# Interface mutations in a minibinder against a DUF5071 protein

The target is a DUF5071 domain-containing protein from Undibacterium.

Target sequence: MTAAGPVAAVPILEGLFIWLQDINYPIARLIADFLVTVGDPLIPHIKKILRSNDQPWIEFVLDYVVAQLAPEHIHALKAELNQLAMTGMSESGVTAIRIGASVGIWDQKTLNWMLDNNIRACEEFLLELKALKAEASREQQV

Starting binder sequence: SPGDLPVAERRARLHAVYKEGYRQGASEAELARVFNTYFTPEDLKAEVRKVLALLRASPGADPEYIARHEEALQ

All structures and effects on binding described here are inferred by computation, not observed in experiments.

## Helices 1 and 3 of the binder

The first design introduces Arg11Leu into the starting binder, the initial template. Arg11, in helix 1, lies against target Ile18 and Trp19. The design ranks worse and is set aside. Leucine is shorter and uncharged, but the model cannot place the mutant reliably, so no contacts explain the loss.

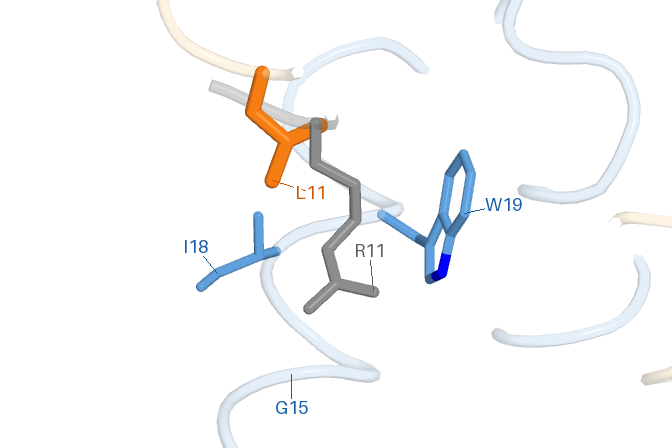
Arg11Leu overlaid on the template's pose, with the old side chain in gray, the new one in orange, and target Gly15, Ile18 and Trp19 in blue. Only one of the repeated predictions is pictured each time, with dashes for its possible hydrogen bonds; some don't hold up in repeat predictions, and the text doesn't count them.

Val51Tyr alters a helix 3 residue that touches target Leu30 and Ile31. It also ranks worse than the template. Its binding mode is uncertain, though a large ring with a hydroxyl may fit poorly where valine meets aliphatic side chains.

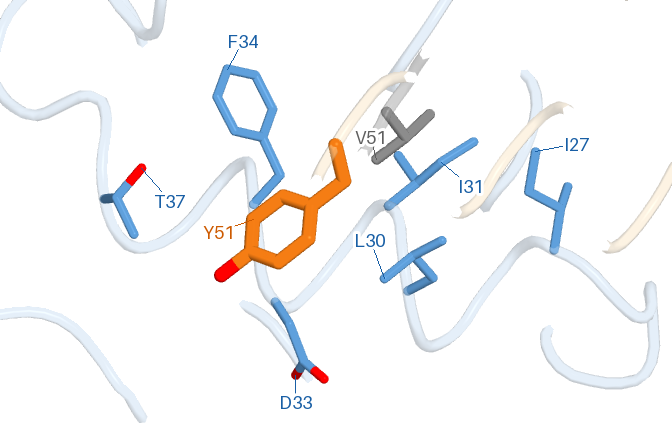
Val51Tyr overlaid on the template's pose, near target Leu30, Ile31 and Phe34.

Val51Phe offers target Leu30 and Ile31 a ring without the hydroxyl. The result is a worse rank, again with no dependable placement. Since both aromatics fare poorly, bulk is a likelier cause than polarity.

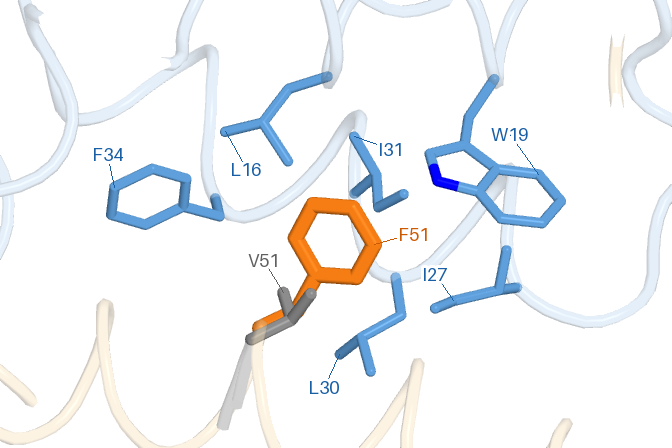
Val51Phe overlaid on the template's pose, near target Leu16, Leu30, Ile31 and Phe34.

Ala57Ile enlarges a side chain at the end of helix 3 that contacts target Ala4. The rank is essentially unchanged, and the template stays. Isoleucine reaches target Gly5 as well as Ala4, but binder Ser58 loses its hydrogen bond to target Thr37, so gains and losses may cancel.

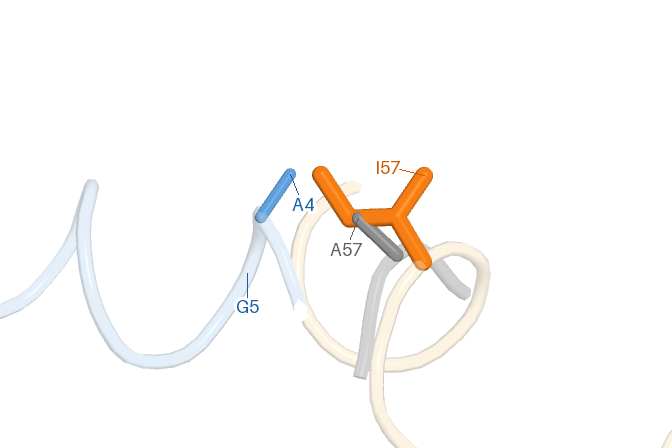
Ala57Ile beside target Ala4 and Gly5.

Leu54Val shortens a helix 3 residue that rests on target Gly5, Ala9 and Phe34. This design ranks better and becomes the template. The binder shifts, seating Val54 against target Ala8, Ala9, Ile12 and Phe34. Binder Glu47 gains a hydrogen bond to target Trp19, and binder Leu44 reaches target Trp19 and Ile27, while binder Val48 leaves target Ile27 and binder Val51 leaves target Leu30 and Ile31. The smaller side chain probably lets the whole helix settle more favorably.

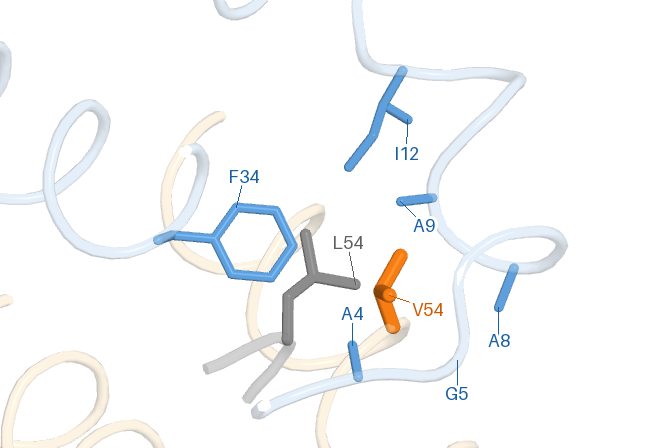
Leu54Val among target Gly5, Ala8, Ala9, Ile12 and Phe34.

## Around target Trp19 and Phe34

Arg11Leu is next made on the Val54 template, where the arginine still contacts target Ile18 and Trp19. Here it ranks far worse. No reliable complex emerges, leaving the cause unresolved.

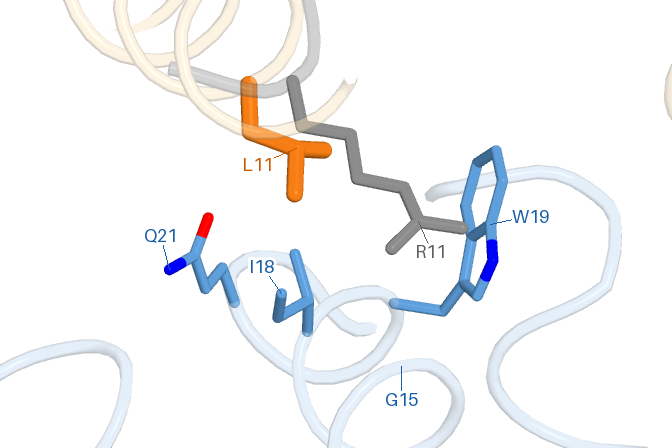
Arg11Leu overlaid on the template's pose, near target Ile18, Trp19 and Gln21.

Phe39Met replaces an aromatic loop residue touching target Trp19 with a flexible, nonpolar one. It ranks about level with the template and is not kept. Methionine maintains the contact, suggesting that a ring is not essential here, although binder Tyr22 loses its hydrogen bonds to target Asp22 and Asn24.

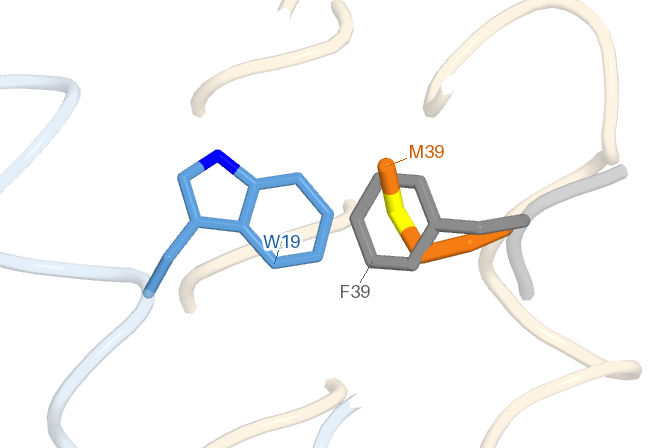
Phe39Met beside target Trp19.

Val51Ser puts a small polar group where valine now meets target Leu16 and Phe34. The design ranks far worse, and its position on the target is uncertain. Serine probably gives up hydrophobic contact while leaving a hydroxyl without a partner. Together with the aromatic mutations, this points to a need for a compact nonpolar residue.

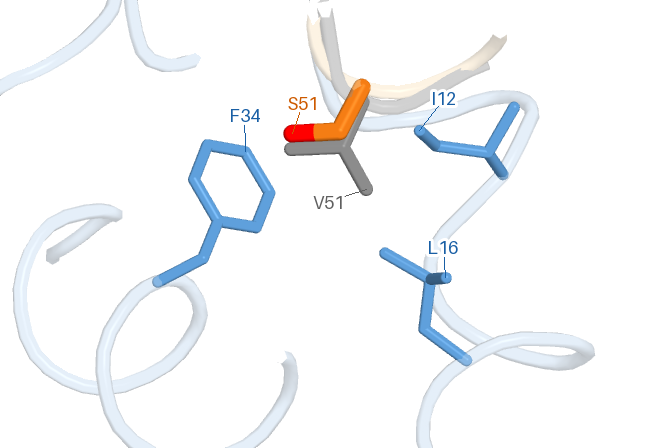
Val51Ser overlaid on the template's pose, near target Ile12, Leu16 and Phe34.

## The periphery and binder helix 4

Ser58Tyr changes a loop residue that touches target Ala4 and hydrogen-bonds to the backbone of target Gly5. A far worse rank follows, with no well-defined binding mode. Tyrosine holds its hydroxyl much farther out than serine does, so it may both forfeit that bond and crowd the loop.

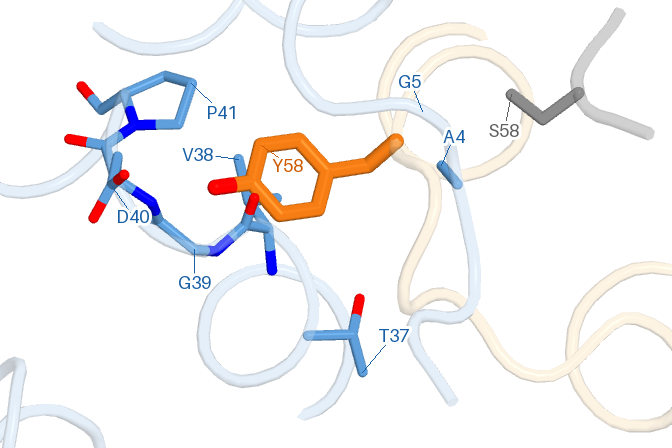
Ser58Tyr overlaid on the template's pose, near target Ala4, Gly5 and Thr37.

Ala8Pro falls in binder helix 1, at a site with no persistent target contact. The ranking hardly moves, and alanine is retained. Proline makes no lasting contact either, and is perhaps tolerated because it sits near the start of the helix, where its missing backbone NH matters little.

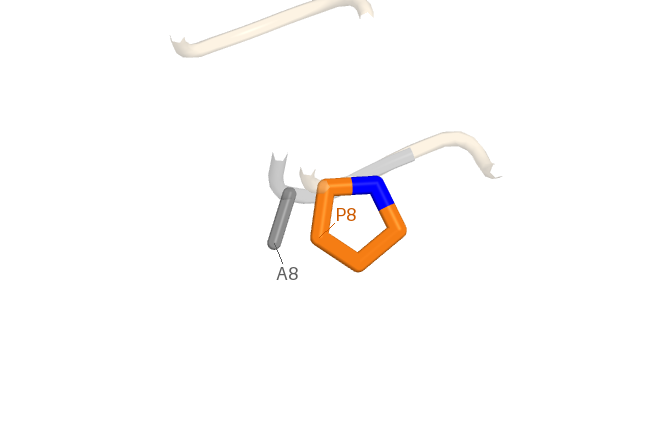
Ala8Pro in the binder, with no target residue near enough to draw.

Ala61Gln lengthens a loop residue that only grazes target Thr2 and Ala3. This one ranks worse. Glutamine finds no stable partner, while binder His15 loses contact with target Gln21 and binder Arg68 with target Asp33. Binder Tyr18 does gain target Asn24, but the penalty may come indirectly from these rearrangements.

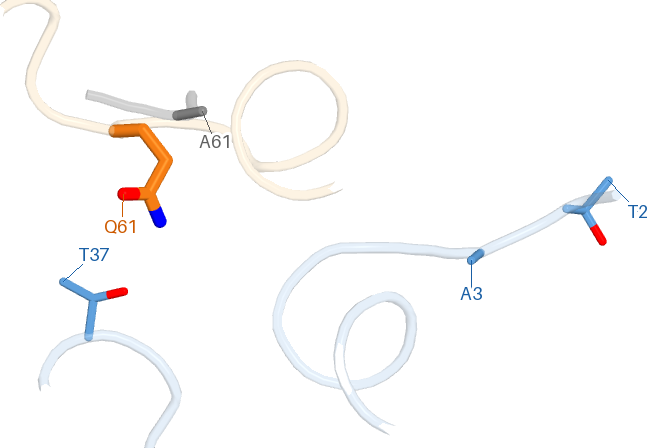
Ala61Gln near target Thr2, Ala3 and Thr37.

Tyr65Leu, in helix 4, replaces a ring that lies against target Ala3, Asp33 and Thr37. It ranks better, making Leu54Val+Tyr65Leu the template. Leucine keeps the contact with target Asp33 and trades the other two for target Phe34. It likely helps by joining binder Val51 and Val54 in a hydrophobic cluster around that ring.

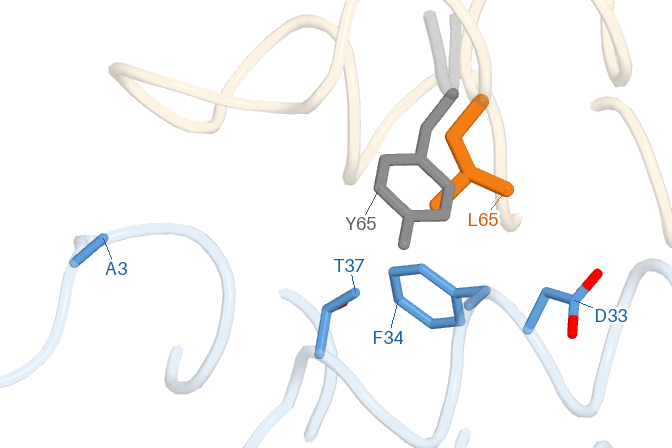
Tyr65Leu among target Ala3, Asp33, Phe34 and Thr37.

## Binder helix 1 and the target's Tyr25 loop

His15Tyr alters a residue that hydrogen-bonds to target Asp54, makes a backbone hydrogen bond with target Tyr25 and touches target Pro56. The design ranks much like the template, which keeps its histidine. Tyrosine merely brushes target Tyr25 and Pro56, and the contacts do not explain why losing the bonds costs so little.

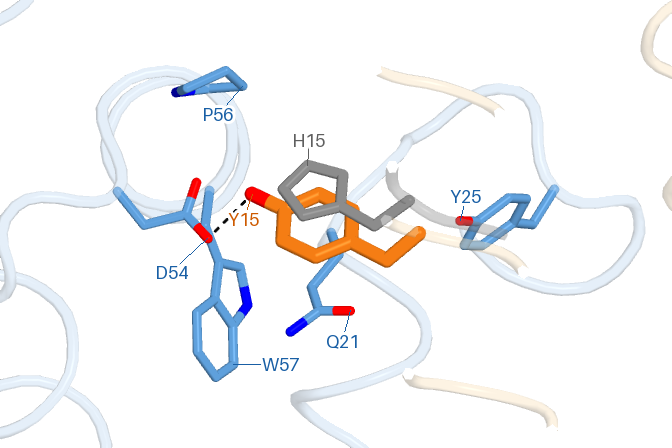
His15Tyr near target Tyr25, Asp54 and Pro56.

Arg11Leu is now made on Leu54Val+Tyr65Leu, again replacing an arginine that rests on target Ile18 and Trp19. This time the design ranks better and is adopted as the template. Leucine keeps both contacts and adds target Tyr25. Binder Val48 also engages target Ile27 and Leu30, while binder Lys50 leaves target Ile12.

Leucine plausibly suits this nonpolar patch, but local chemistry cannot account for its earlier rankings. Only Tyr65Leu separates this background from the one in which it ranks far worse, so the benefit appears to depend on how a distant part of the binder is seated.

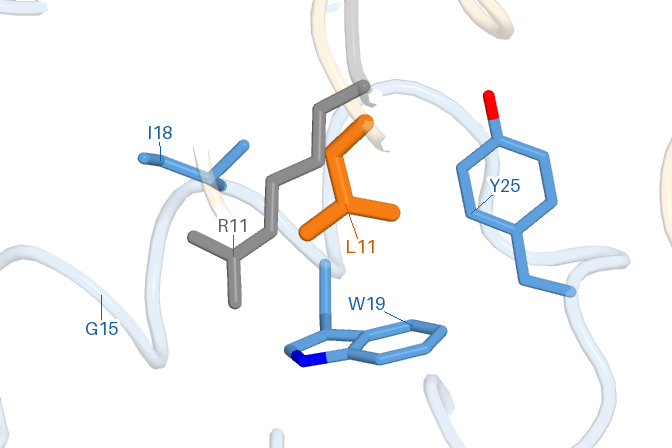
Arg11Leu beside target Ile18, Trp19 and Tyr25.

## From binder helix 3 through the loop to helix 4

Ala57Ser adds a hydroxyl to a residue now in only glancing contact with target Ala4 and Gly5. It makes no appreciable difference to the rank and is not carried forward. Serine just skims target Ala8. As with isoleucine, the position seems too peripheral to matter much.

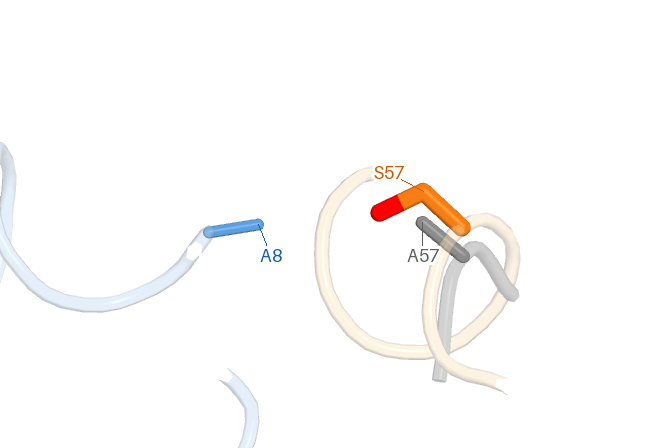
Ala57Ser near target Ala8.

Glu47Arg reverses the charge of a helix 3 residue that hydrogen-bonds to target Trp19 and lies against both it and target Ile27. The mutant ranks far worse and cannot be positioned with confidence. Glutamate can accept a hydrogen bond from the indole NH, whereas the arginine side chain is a donor, so loss of that bond is a likely cause.

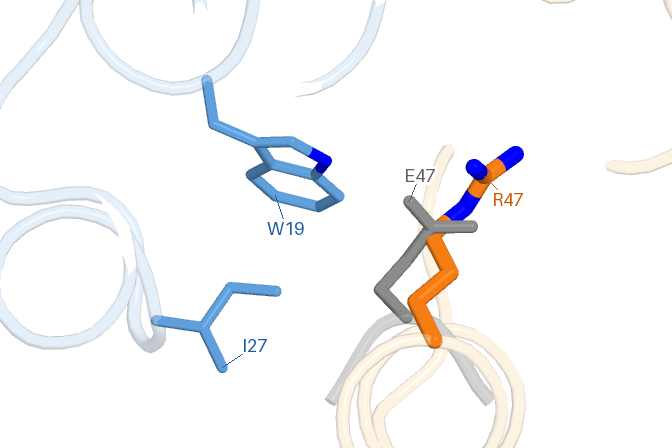
Glu47Arg overlaid on the template's pose, near target Trp19 and Ile27.

Pro59Val changes a loop residue resting on target Ala4. It too ranks far worse, with no trustworthy complex to inspect. Proline restricts the backbone and may hold the loop in a shape that fits the target's N-terminal segment.

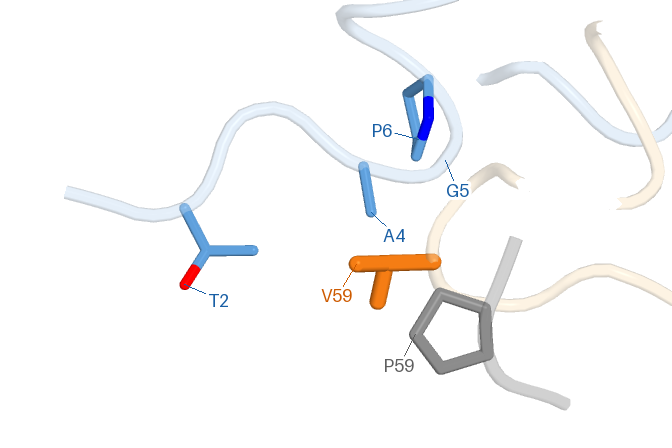
Pro59Val overlaid on the template's pose, near target Ala4, Gly5 and Pro6.

His69Phe places a nonpolar ring in helix 4, where histidine touches target Leu30. The rank is about the same, so the template stands. Phenylalanine reaches target Phe34 as well as Leu30, but binder Val48 loses target Ile27 and Leu30, which may offset the gain.

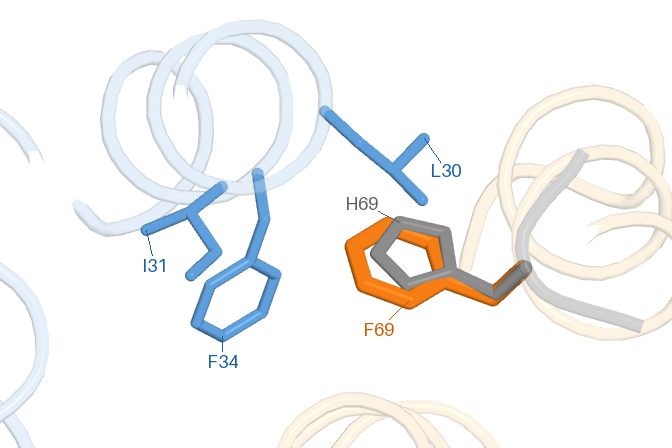
His69Phe near target Leu30, Ile31 and Phe34.

## The interface as a whole

The best design is Arg11Leu+Leu54Val+Tyr65Leu. It ranks far better than the starting binder, and its interface is predicted with confidence.

Final binder sequence: SPGDLPVAERLARLHAVYKEGYRQGASEAELARVFNTYFTPEDLKAEVRKVLAVLRASPGADPELIARHEEALQ

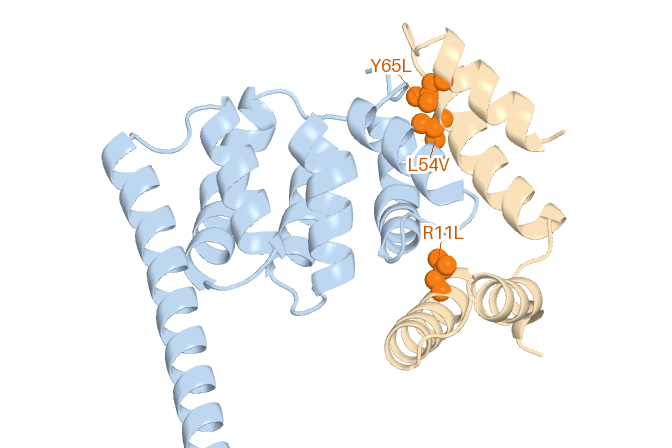
The final complex, with the target in pale blue, the binder in pale orange and the side chains of Arg11Leu+Leu54Val+Tyr65Leu as orange spheres.

The predictions favor a binder that covers the hydrophobic surfaces around target Phe34 and Trp19. At Phe34, they favor modest aliphatic side chains: valine at binder positions 51 and 54 and leucine at 65, alongside binder Leu55. At Trp19, they favor a hydrogen-bond acceptor at binder position 47 and a nonpolar residue, phenylalanine or methionine, at 39. Leucine at binder position 11 is favored only in the background containing both Val54 and Leu65. Binder Phe35 and Leu44 also cover this patch, though neither is varied.

Modelled polar contacts border these surfaces, joining binder His15 to target Asp54, binder Tyr22 to target Asp22 and binder Arg68 to target Asp33. The His15 and Tyr22 bonds can each be lost with little change in rank, and binder positions 8, 57 and 69 tolerate the mutations tried. The loop after helix 3 is more sensitive, and the predictions favor keeping binder Ser58, Pro59 and Ala61. They disfavor aromatic residues or serine at binder position 51, arginine at 47, and added bulk or loss of the proline in that loop.